The surface this binder covers is a patch of aromatic and aliphatic side chains, bordered by arginine-rich loops and a few acidic residues. It belongs to a 4'-phosphopantetheinyl transferase sfp domain protein from Eubacteriales.

Target sequence: MAPFCGILGKKEAVDMVLWLGEGDAYALLGELLRAEYGLGVLPAMARGADGKPYFPGEPELHFNVSHSGGLALCGAGEAPLGVDVEVLRPRRPGLERYVCSETESAWLERQGGDWGAFYTLWTLKEARVKCTGEGLRRPPRDIAVPLLRPGETGELDGLAFSAFSGETWRAAACCPTPQGPLELFVRNS

Starting minibinder, 67 residues: MDKIEQLMELMKGNPYLQRQLRRFQKKVKKGEKITEKEKEILGDAYVIAFFANKDDDSAADFLYSYI

Modelled complex:
């Protein structure tokens, strides 16, 4: 039996939320949904044509997850969103030519060739495609995002972007305006 | 072990890139050069491989050596 439409506690609606923590991304999502939406059980999931998971029994509850190197990032809210987290690791020379436009490459040079900045750019692109559900239909270099440093936000094409960092990771989130920009709660720091 | 098969698994859900990987495999076996256009296409596979298996770069490294 499908759950009834809508998020419990509708008059107490929670803004879109982002949690980062260690461990399994769906375990973290379950904790997030319990804490922020009062859901005691993770709803049944299905996948759309683009492979993005969703809750068919909770159509107004959107979520997205990402994991990298033991870290998990999840977000939930009343509008579509995309999130991505990447643990920093040495990148190969020339990787940026497959990820970056000419404008983005020039910007990275102005950042001093910082590969943390490269991972921020990548996480923004992943967050965008996850938010829109477009998948890998075009090369990453053709996916436009605002040029952000961690802690910054920006808007582009009706989407709001937020960039985040820790010592060993970079993350980003994307959602439609005016739902963003988003703030990150780091659990078990 | 077999880097092409690892890449095929990572490209699951992208039939176009899987076909291009098989063409690439055949060219490598014959010792044929990879064209600049083929490098661009394989670059997309390379990006996917690099970010998809964050604990093991060996499949991405294999592609990197040709592009």
């Amino acid at each position: 039996m499908a759950p009834f439409c809508g998020i419990l506690g509708k008059k107490e609606a929670v803004d879109m939320v982002l949690w980062l923590g260690e461990g399994d991304a769906y375990a973290l999502l379950g904790e997030l949904l319990r804490a922020e939406y009062g859901l005691g059980v993770l709803p049944a999931m299905a996948r759309g044509a683009d492979g993005k998971p969703y809750f068919p029994g909770e159509p107004e509850l959107h979520f997205n997850v990402s994991h990298s190197g033991g870290l998990a990032l999840c977000g939930a809210g009343e509008a579509p969103l995309g999130v991505d987290v990447e643990v920093l690791r040495p990148r190969r020379p020339g990787l940026e030519r497959y990820v970056c436009s000419e404008t983005e490459s020039a910007w990275l040079e102005r950042q001093g060739g910082d590969w943390g900045a490269f991972y921020t750019l990548w996480t923004l692109k992943e967050a965008r495609v996850k938010c829109t559900g477009e998948g890998l239909r075009r090369p990453p270099r053709d996916i436009a995002v605002p040029l952000l440093r961690p802690g910054e936000t920006g808007e582009l094409d009706g989407l709001a972007f937020s960039a985040f960092s820790g010592e060993t990771w970079r993350a980003a989130a994307c959602c439609p305006t005016p739902q963003g920009p988003l703030e990150l709660f780091v659990r078990n720091s | 072990m077999d880097k092409i098969e690892q890449l095929m698994e990572l490209m699951k859900g992208n039939p176009y890139l899987q076909r291009q990987l098989r063409r690439f495999q055949k060219k490598v076996k014959k010792g044929e050069k990879i064209t600049e256009k083929e490098k661009e296409i394989l670059g997309d596979a390379y990006v996917i491989a690099f970010f998809a298996n964050k604990d093991d770069d060996s499949a991405a490294d294999f592609l990197y050596s040709y592009i």

Every structure and change in binding described here is computed, not measured. Each mutant is built on the best design so far, the incumbent, and its mutations carry forward only if it does better.

Binder Arg19, in helix 2, has no lasting contact with the target. Would R19E be preferred over the starting design?

Prediction: Yes, it binds better and becomes the incumbent. Glu19 also lacks a steady partner, so contacts do not explain the gain. A more negative binder may simply suit this arginine-rich surface.

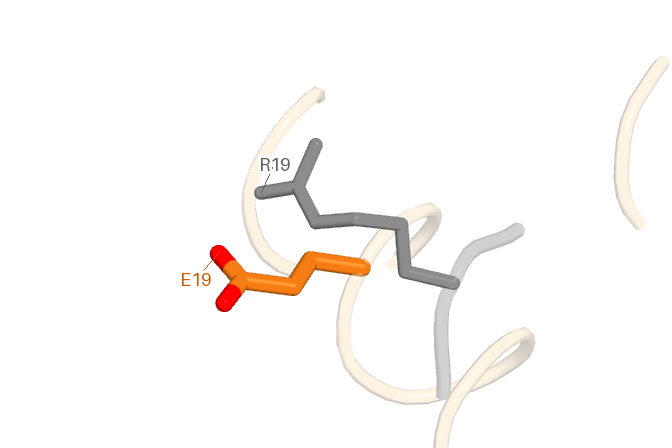
R19E, with the old side chain gray and the new one orange; target residues, blue in other close-ups, are too distant to appear. Each close-up shows one of several predicted models, with close polar atoms joined by dashes; the discussion ignores those that don't recur across predictions.

Binder Gly43, in helix 3, just grazes target Tyr98. Is G43A good or bad for binding?

Prediction: Bad, and the incumbent stays. Ala43 rests against Tyr98, but binder Asn14 and Asp44 lose contacts with target Leu136 and Pro139, respectively. The added methyl may nudge the binder out of place.

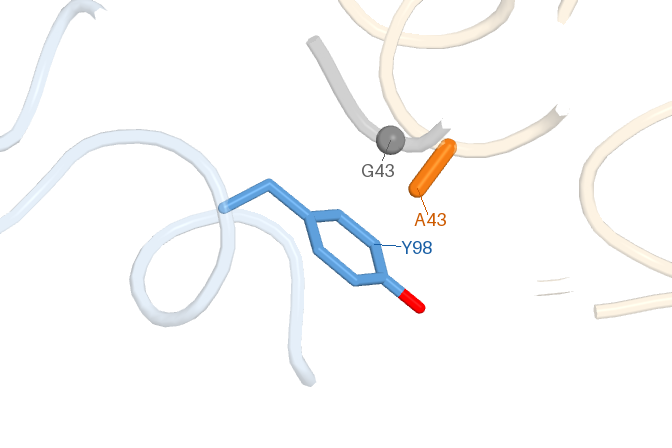
G43A beside target Tyr98.

Binder Lys54 forms a salt bridge with target Glu86 and hydrogen bonds to the backbone of His67 and Val85. Binder Tyr64 lies against target Pro93, and Gly43 near Tyr98. Does G43A/K54L/Y64I lose affinity?

Prediction: Yes, a great deal, and the mutant is dropped. It cannot be placed reliably on the target. Losing the lysine's polar network is a plausible cause, although the three mutations cannot be separated.

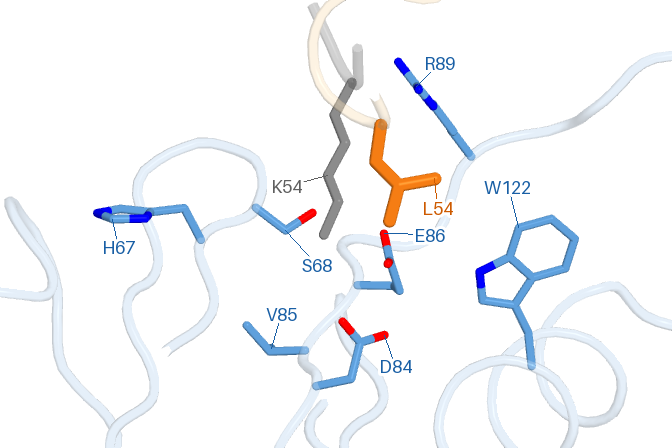
K54L among target residues including His67, Val85 and Glu86.

Binder Phe50 sits against target Arg89, Arg92 and Leu95, its backbone hydrogen-bonded to Arg89. Does F50L make the association less stable?

Prediction: No, stability is about the same, and Phe50 stays. Leu50 meets target Leu95 and Trp122, while binder Val47 and Phe51 change partners. This repacking may offset the lost arginine contacts.

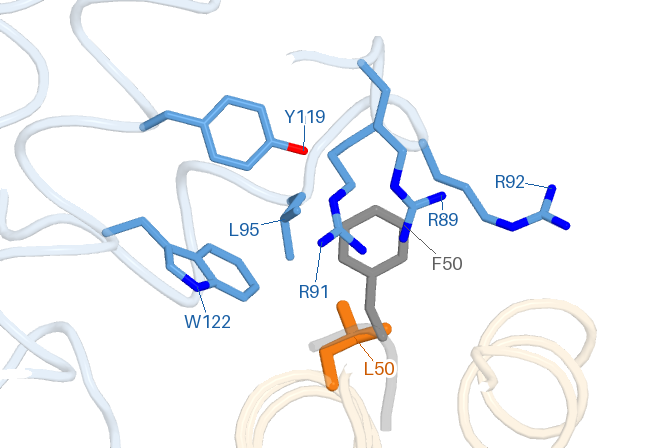
F50L with target Arg89, Arg92, Leu95 and Trp122.

Binder Gly43 skims target Tyr98, and the binder's loop residue Asn53 brushes target Arg89. Imagine the incumbent with G43P/N53D: how would its affinity compare?

Prediction: Far lower, so neither mutation is kept. No reliable bound arrangement emerges. Proline may distort helix 3, but Asp53 could share the blame.

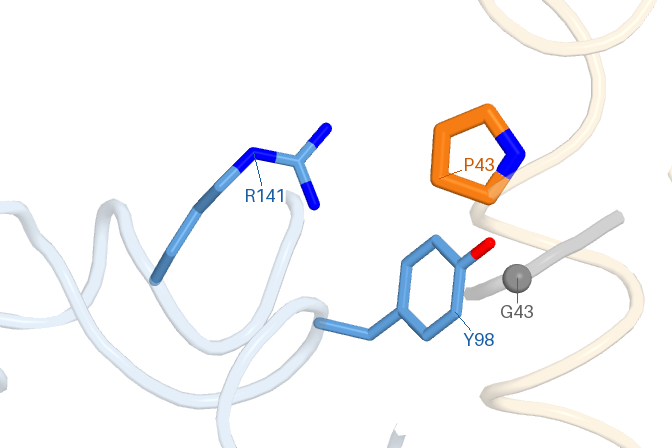
G43P, laid onto the earlier design's pose, near target Tyr98 and Arg141.

Binder Asn14, in a loop, hydrogen-bonds to the backbone of target Leu136, while Phe50 contacts target Arg89, Arg92 and Leu95. Would N14R/F50Y be preferred over the incumbent?

Prediction: Yes, it binds better, and both mutations carry forward. Arg14 forms a salt bridge with target Glu126 and leans on Leu136. Tyr50 keeps the ring's packing and adds a hydrogen bond to target Arg89. Either new polar contact could account for the gain.

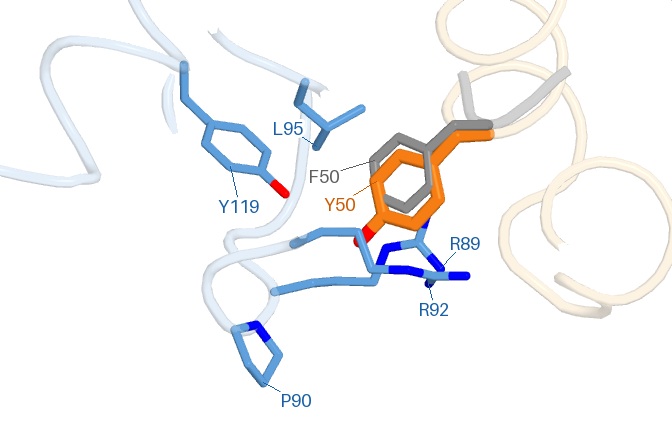
F50Y with target Arg89, Arg92 and Leu95.

In the same binder loop, Gly13 scarcely reaches target Asp50 and Leu136. In helix 3, Asp44 pairs with target Arg141 and touches Pro139 and Pro140. Is G13D/D44T good or bad for binding?

Prediction: Good, making this the incumbent. Asp13 forms a salt bridge with target Arg47, while Thr44 gives up the bridge to Arg141 and nestles against target Leu136 and Pro140. The benefit may come from the new charge pair, threonine's less polar surface, or both.

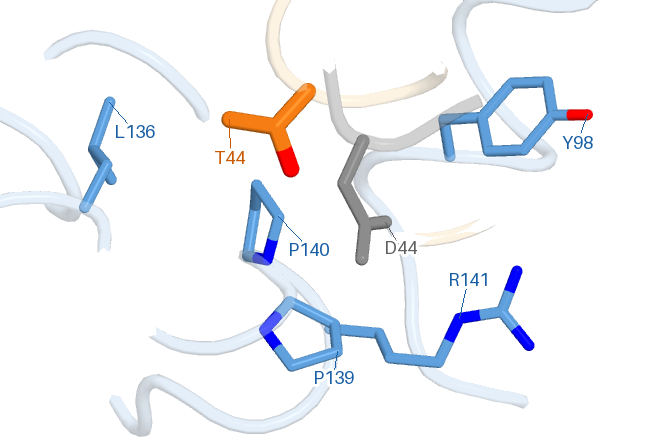
D44T near target Leu136, Pro139, Pro140 and Arg141.

Binder Ile48, in helix 3, fits against target Trp122 and Leu136. Does I48F lose affinity?

Prediction: Yes, affinity is lost, and Ile48 stays. Phe48 keeps both partners and reaches target Glu126, while binder Phe51 loses target Phe118. A bulky ring beside a carboxylate, offering it no hydrogen bond, is probably a poor match.

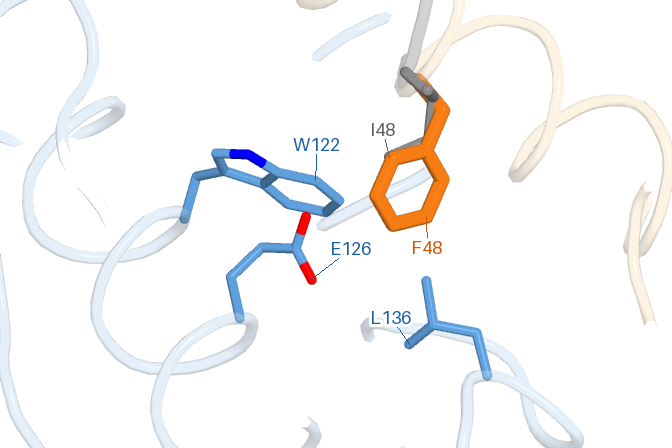
I48F with target Trp122, Glu126 and Leu136.

Binder Gly43 still makes only glancing contact with target Tyr98. Does G43A make the present incumbent's association less stable?

Prediction: No, stability is about the same, and the mutation is not kept. Ala43 again meets Tyr98. Binder Tyr46 gains contacts with target Arg92 and Tyr98, while Tyr64 loses target Pro93 and Gly94. These shifts may cancel, suggesting that the methyl's cost depends on the surrounding design.

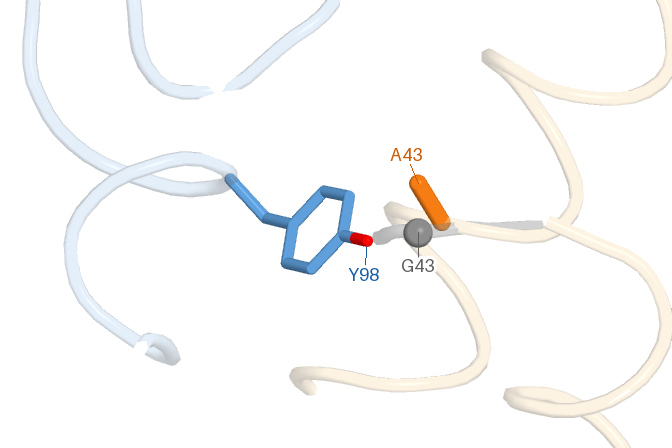
G43A next to target Tyr98.

Binder Thr44 touches target Leu136 and Pro140. Along the same helix, Tyr46 covers target Gly94 and Leu95 and hydrogen-bonds to the Pro93 backbone. How would affinity compare with T44M/Y46E?

Prediction: Roughly unchanged, so the incumbent stands. Met44 lies along target Leu136, Arg138 and Pro139, and Glu46 forms a salt bridge with target Arg92 while keeping Leu95. The gains may only balance the lost aromatic packing and hydrogen bond.

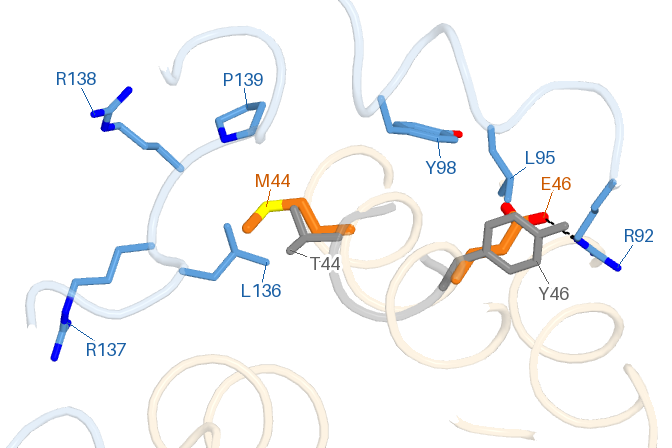
T44M/Y46E with target Arg92, Leu95, Leu136, Arg138 and Pro139.

Binder Ala49, in helix 3, has no steady target partner, and Asn53 only brushes target Arg89. Would A49Y/N53A be preferred over the incumbent?

Prediction: No, neither binds better, and the incumbent remains. Both new residues merely graze Arg89, which loses its salt bridge to binder Asp57. These positions seem peripheral.

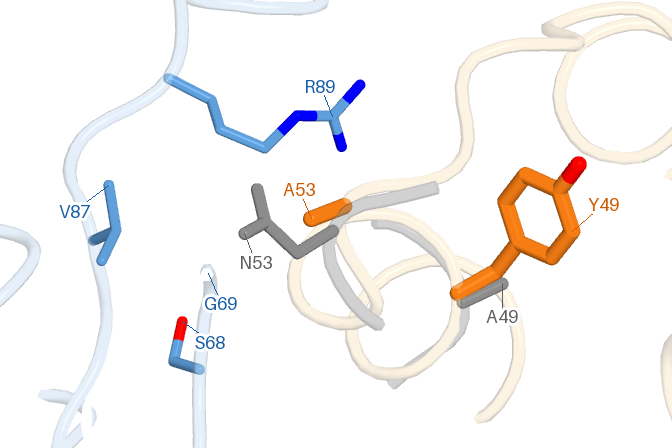
A49Y/N53A near target Ser68, Gly69, Val87 and Arg89.

Binder Ile48 still rests on target Trp122 and Leu136. Is I48Y good or bad for binding?

Prediction: Neither, so Ile48 stays. Tyr48 keeps Trp122, loses Leu136 and hydrogen-bonds to target Glu126. That bond may repay the cost of a large ring, which phenylalanine cannot do.

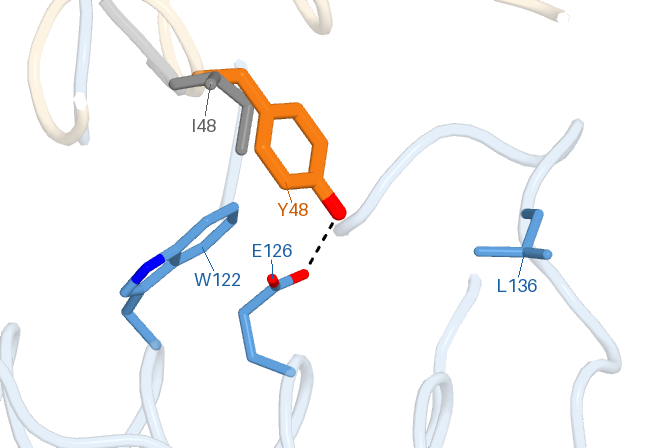
I48Y with target Trp122, Glu126 and Leu136.

Binder Leu17, in helix 2, lightly contacts target Leu136, as Gly43 does target Tyr98. Does L17I/G43L lose affinity?

Prediction: Yes, by a wide margin, and both mutations are discarded. Ile17 remains at the edge of Leu136. Leu43 presses on Tyr98, while binder Tyr46 and Tyr64 lose their hold on target Pro93. Bulk at position 43 is the likelier cause, though it is not tested alone.

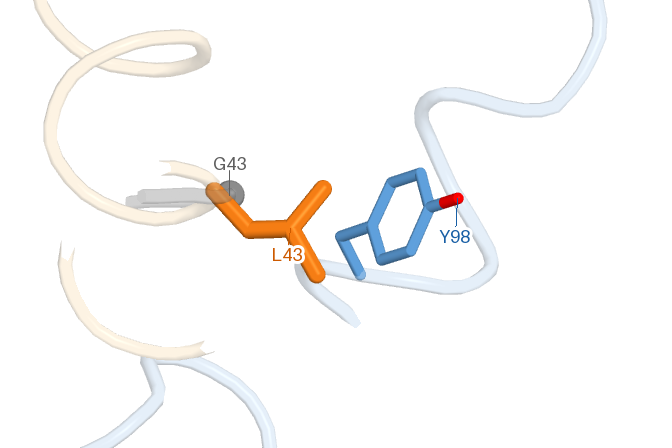
G43L beside target Tyr98.

Binder Gln20 and Lys29, in helix 2, have no steady target contacts. Asp57, in helix 4, forms salt bridges with target Arg89 and Arg92. Does Q20D/K29Q/D57P make the association less stable?

Prediction: Yes, it becomes less stable, and the incumbent holds. Asp20 and Gln29 find no partners, and Pro57 touches Arg92 but forms neither bridge. Binder Asp13 also loses its bridge to target Arg47. The lost charge pairs may matter, but no single mutation can be blamed.

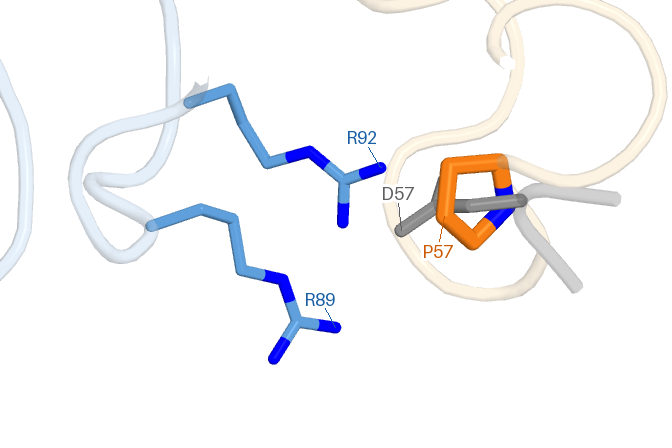
D57P with target Arg89 and Arg92.

Binder Ala45, in helix 3, lacks a steady target contact, Ile48 meets target Trp122 and Leu136, and Asp57 pairs with target Arg89 and Arg92. Imagine A45L/I48V/D57P: how would its affinity compare?

Prediction: Higher, and all three mutations are kept. Leu45 finds no partner, Val48 only grazes Trp122 and Leu136, and Pro57 rests on Arg92. Binder Val47 gains target Leu95 and Lys54 hydrogen-bonds to target Ser68, but Tyr50 loses target Arg89. These contacts do not clearly explain the gain. Since D57P appears in both a losing and a winning mutant, its own effect remains unknown.

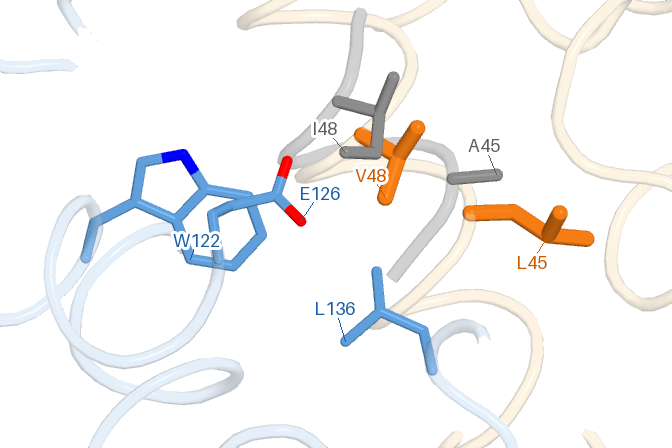
A45L/I48V with target Trp122, Glu126 and Leu136.

The best design overall carries G13D/N14R/R19E/D44T/A45L/I48V/F50Y/D57P and is predicted to bind far better than the starting design.

Final sequence: MDKIEQLMELMKDRPYLQEQLRRFQKKVKKGEKITEKEKEILGTLYVVAYFANKDDPSAADFLYSYI

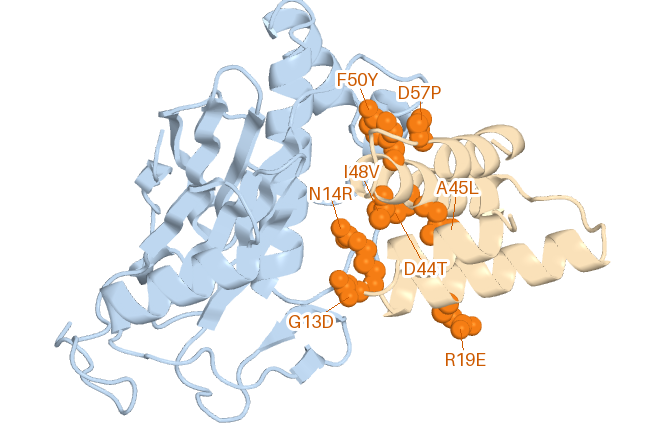
The final complex, with the target pale blue, the binder pale orange and the side chains that differ from the start as orange spheres.

What, then, does this target want? The predictions favor a hydrophobic face on binder helix 3, where Tyr46, Val47, Tyr50 and Phe51 together cover target Leu95, Val99, Phe118, Tyr119 and Trp122. Around it they favor complementary charges: binder Lys54 and Arg14 for target Glu86 and Glu126, and binder Asp13, Glu40, Asp55 and Asp61 for target Arg47, Arg141, Arg89 and Arg92. Binder Thr44 and Tyr64 add packing against target Pro140 and Pro93. Several of these roles rest on modelled contacts or combined mutations rather than individual tests.

On the binder, the predictions also favor glycine at 43, a modest aliphatic side chain at 48, and glutamate over arginine at 19. They argue against phenylalanine at 48 and, less directly, against leucine or proline at 43 and a nonpolar replacement for Lys54.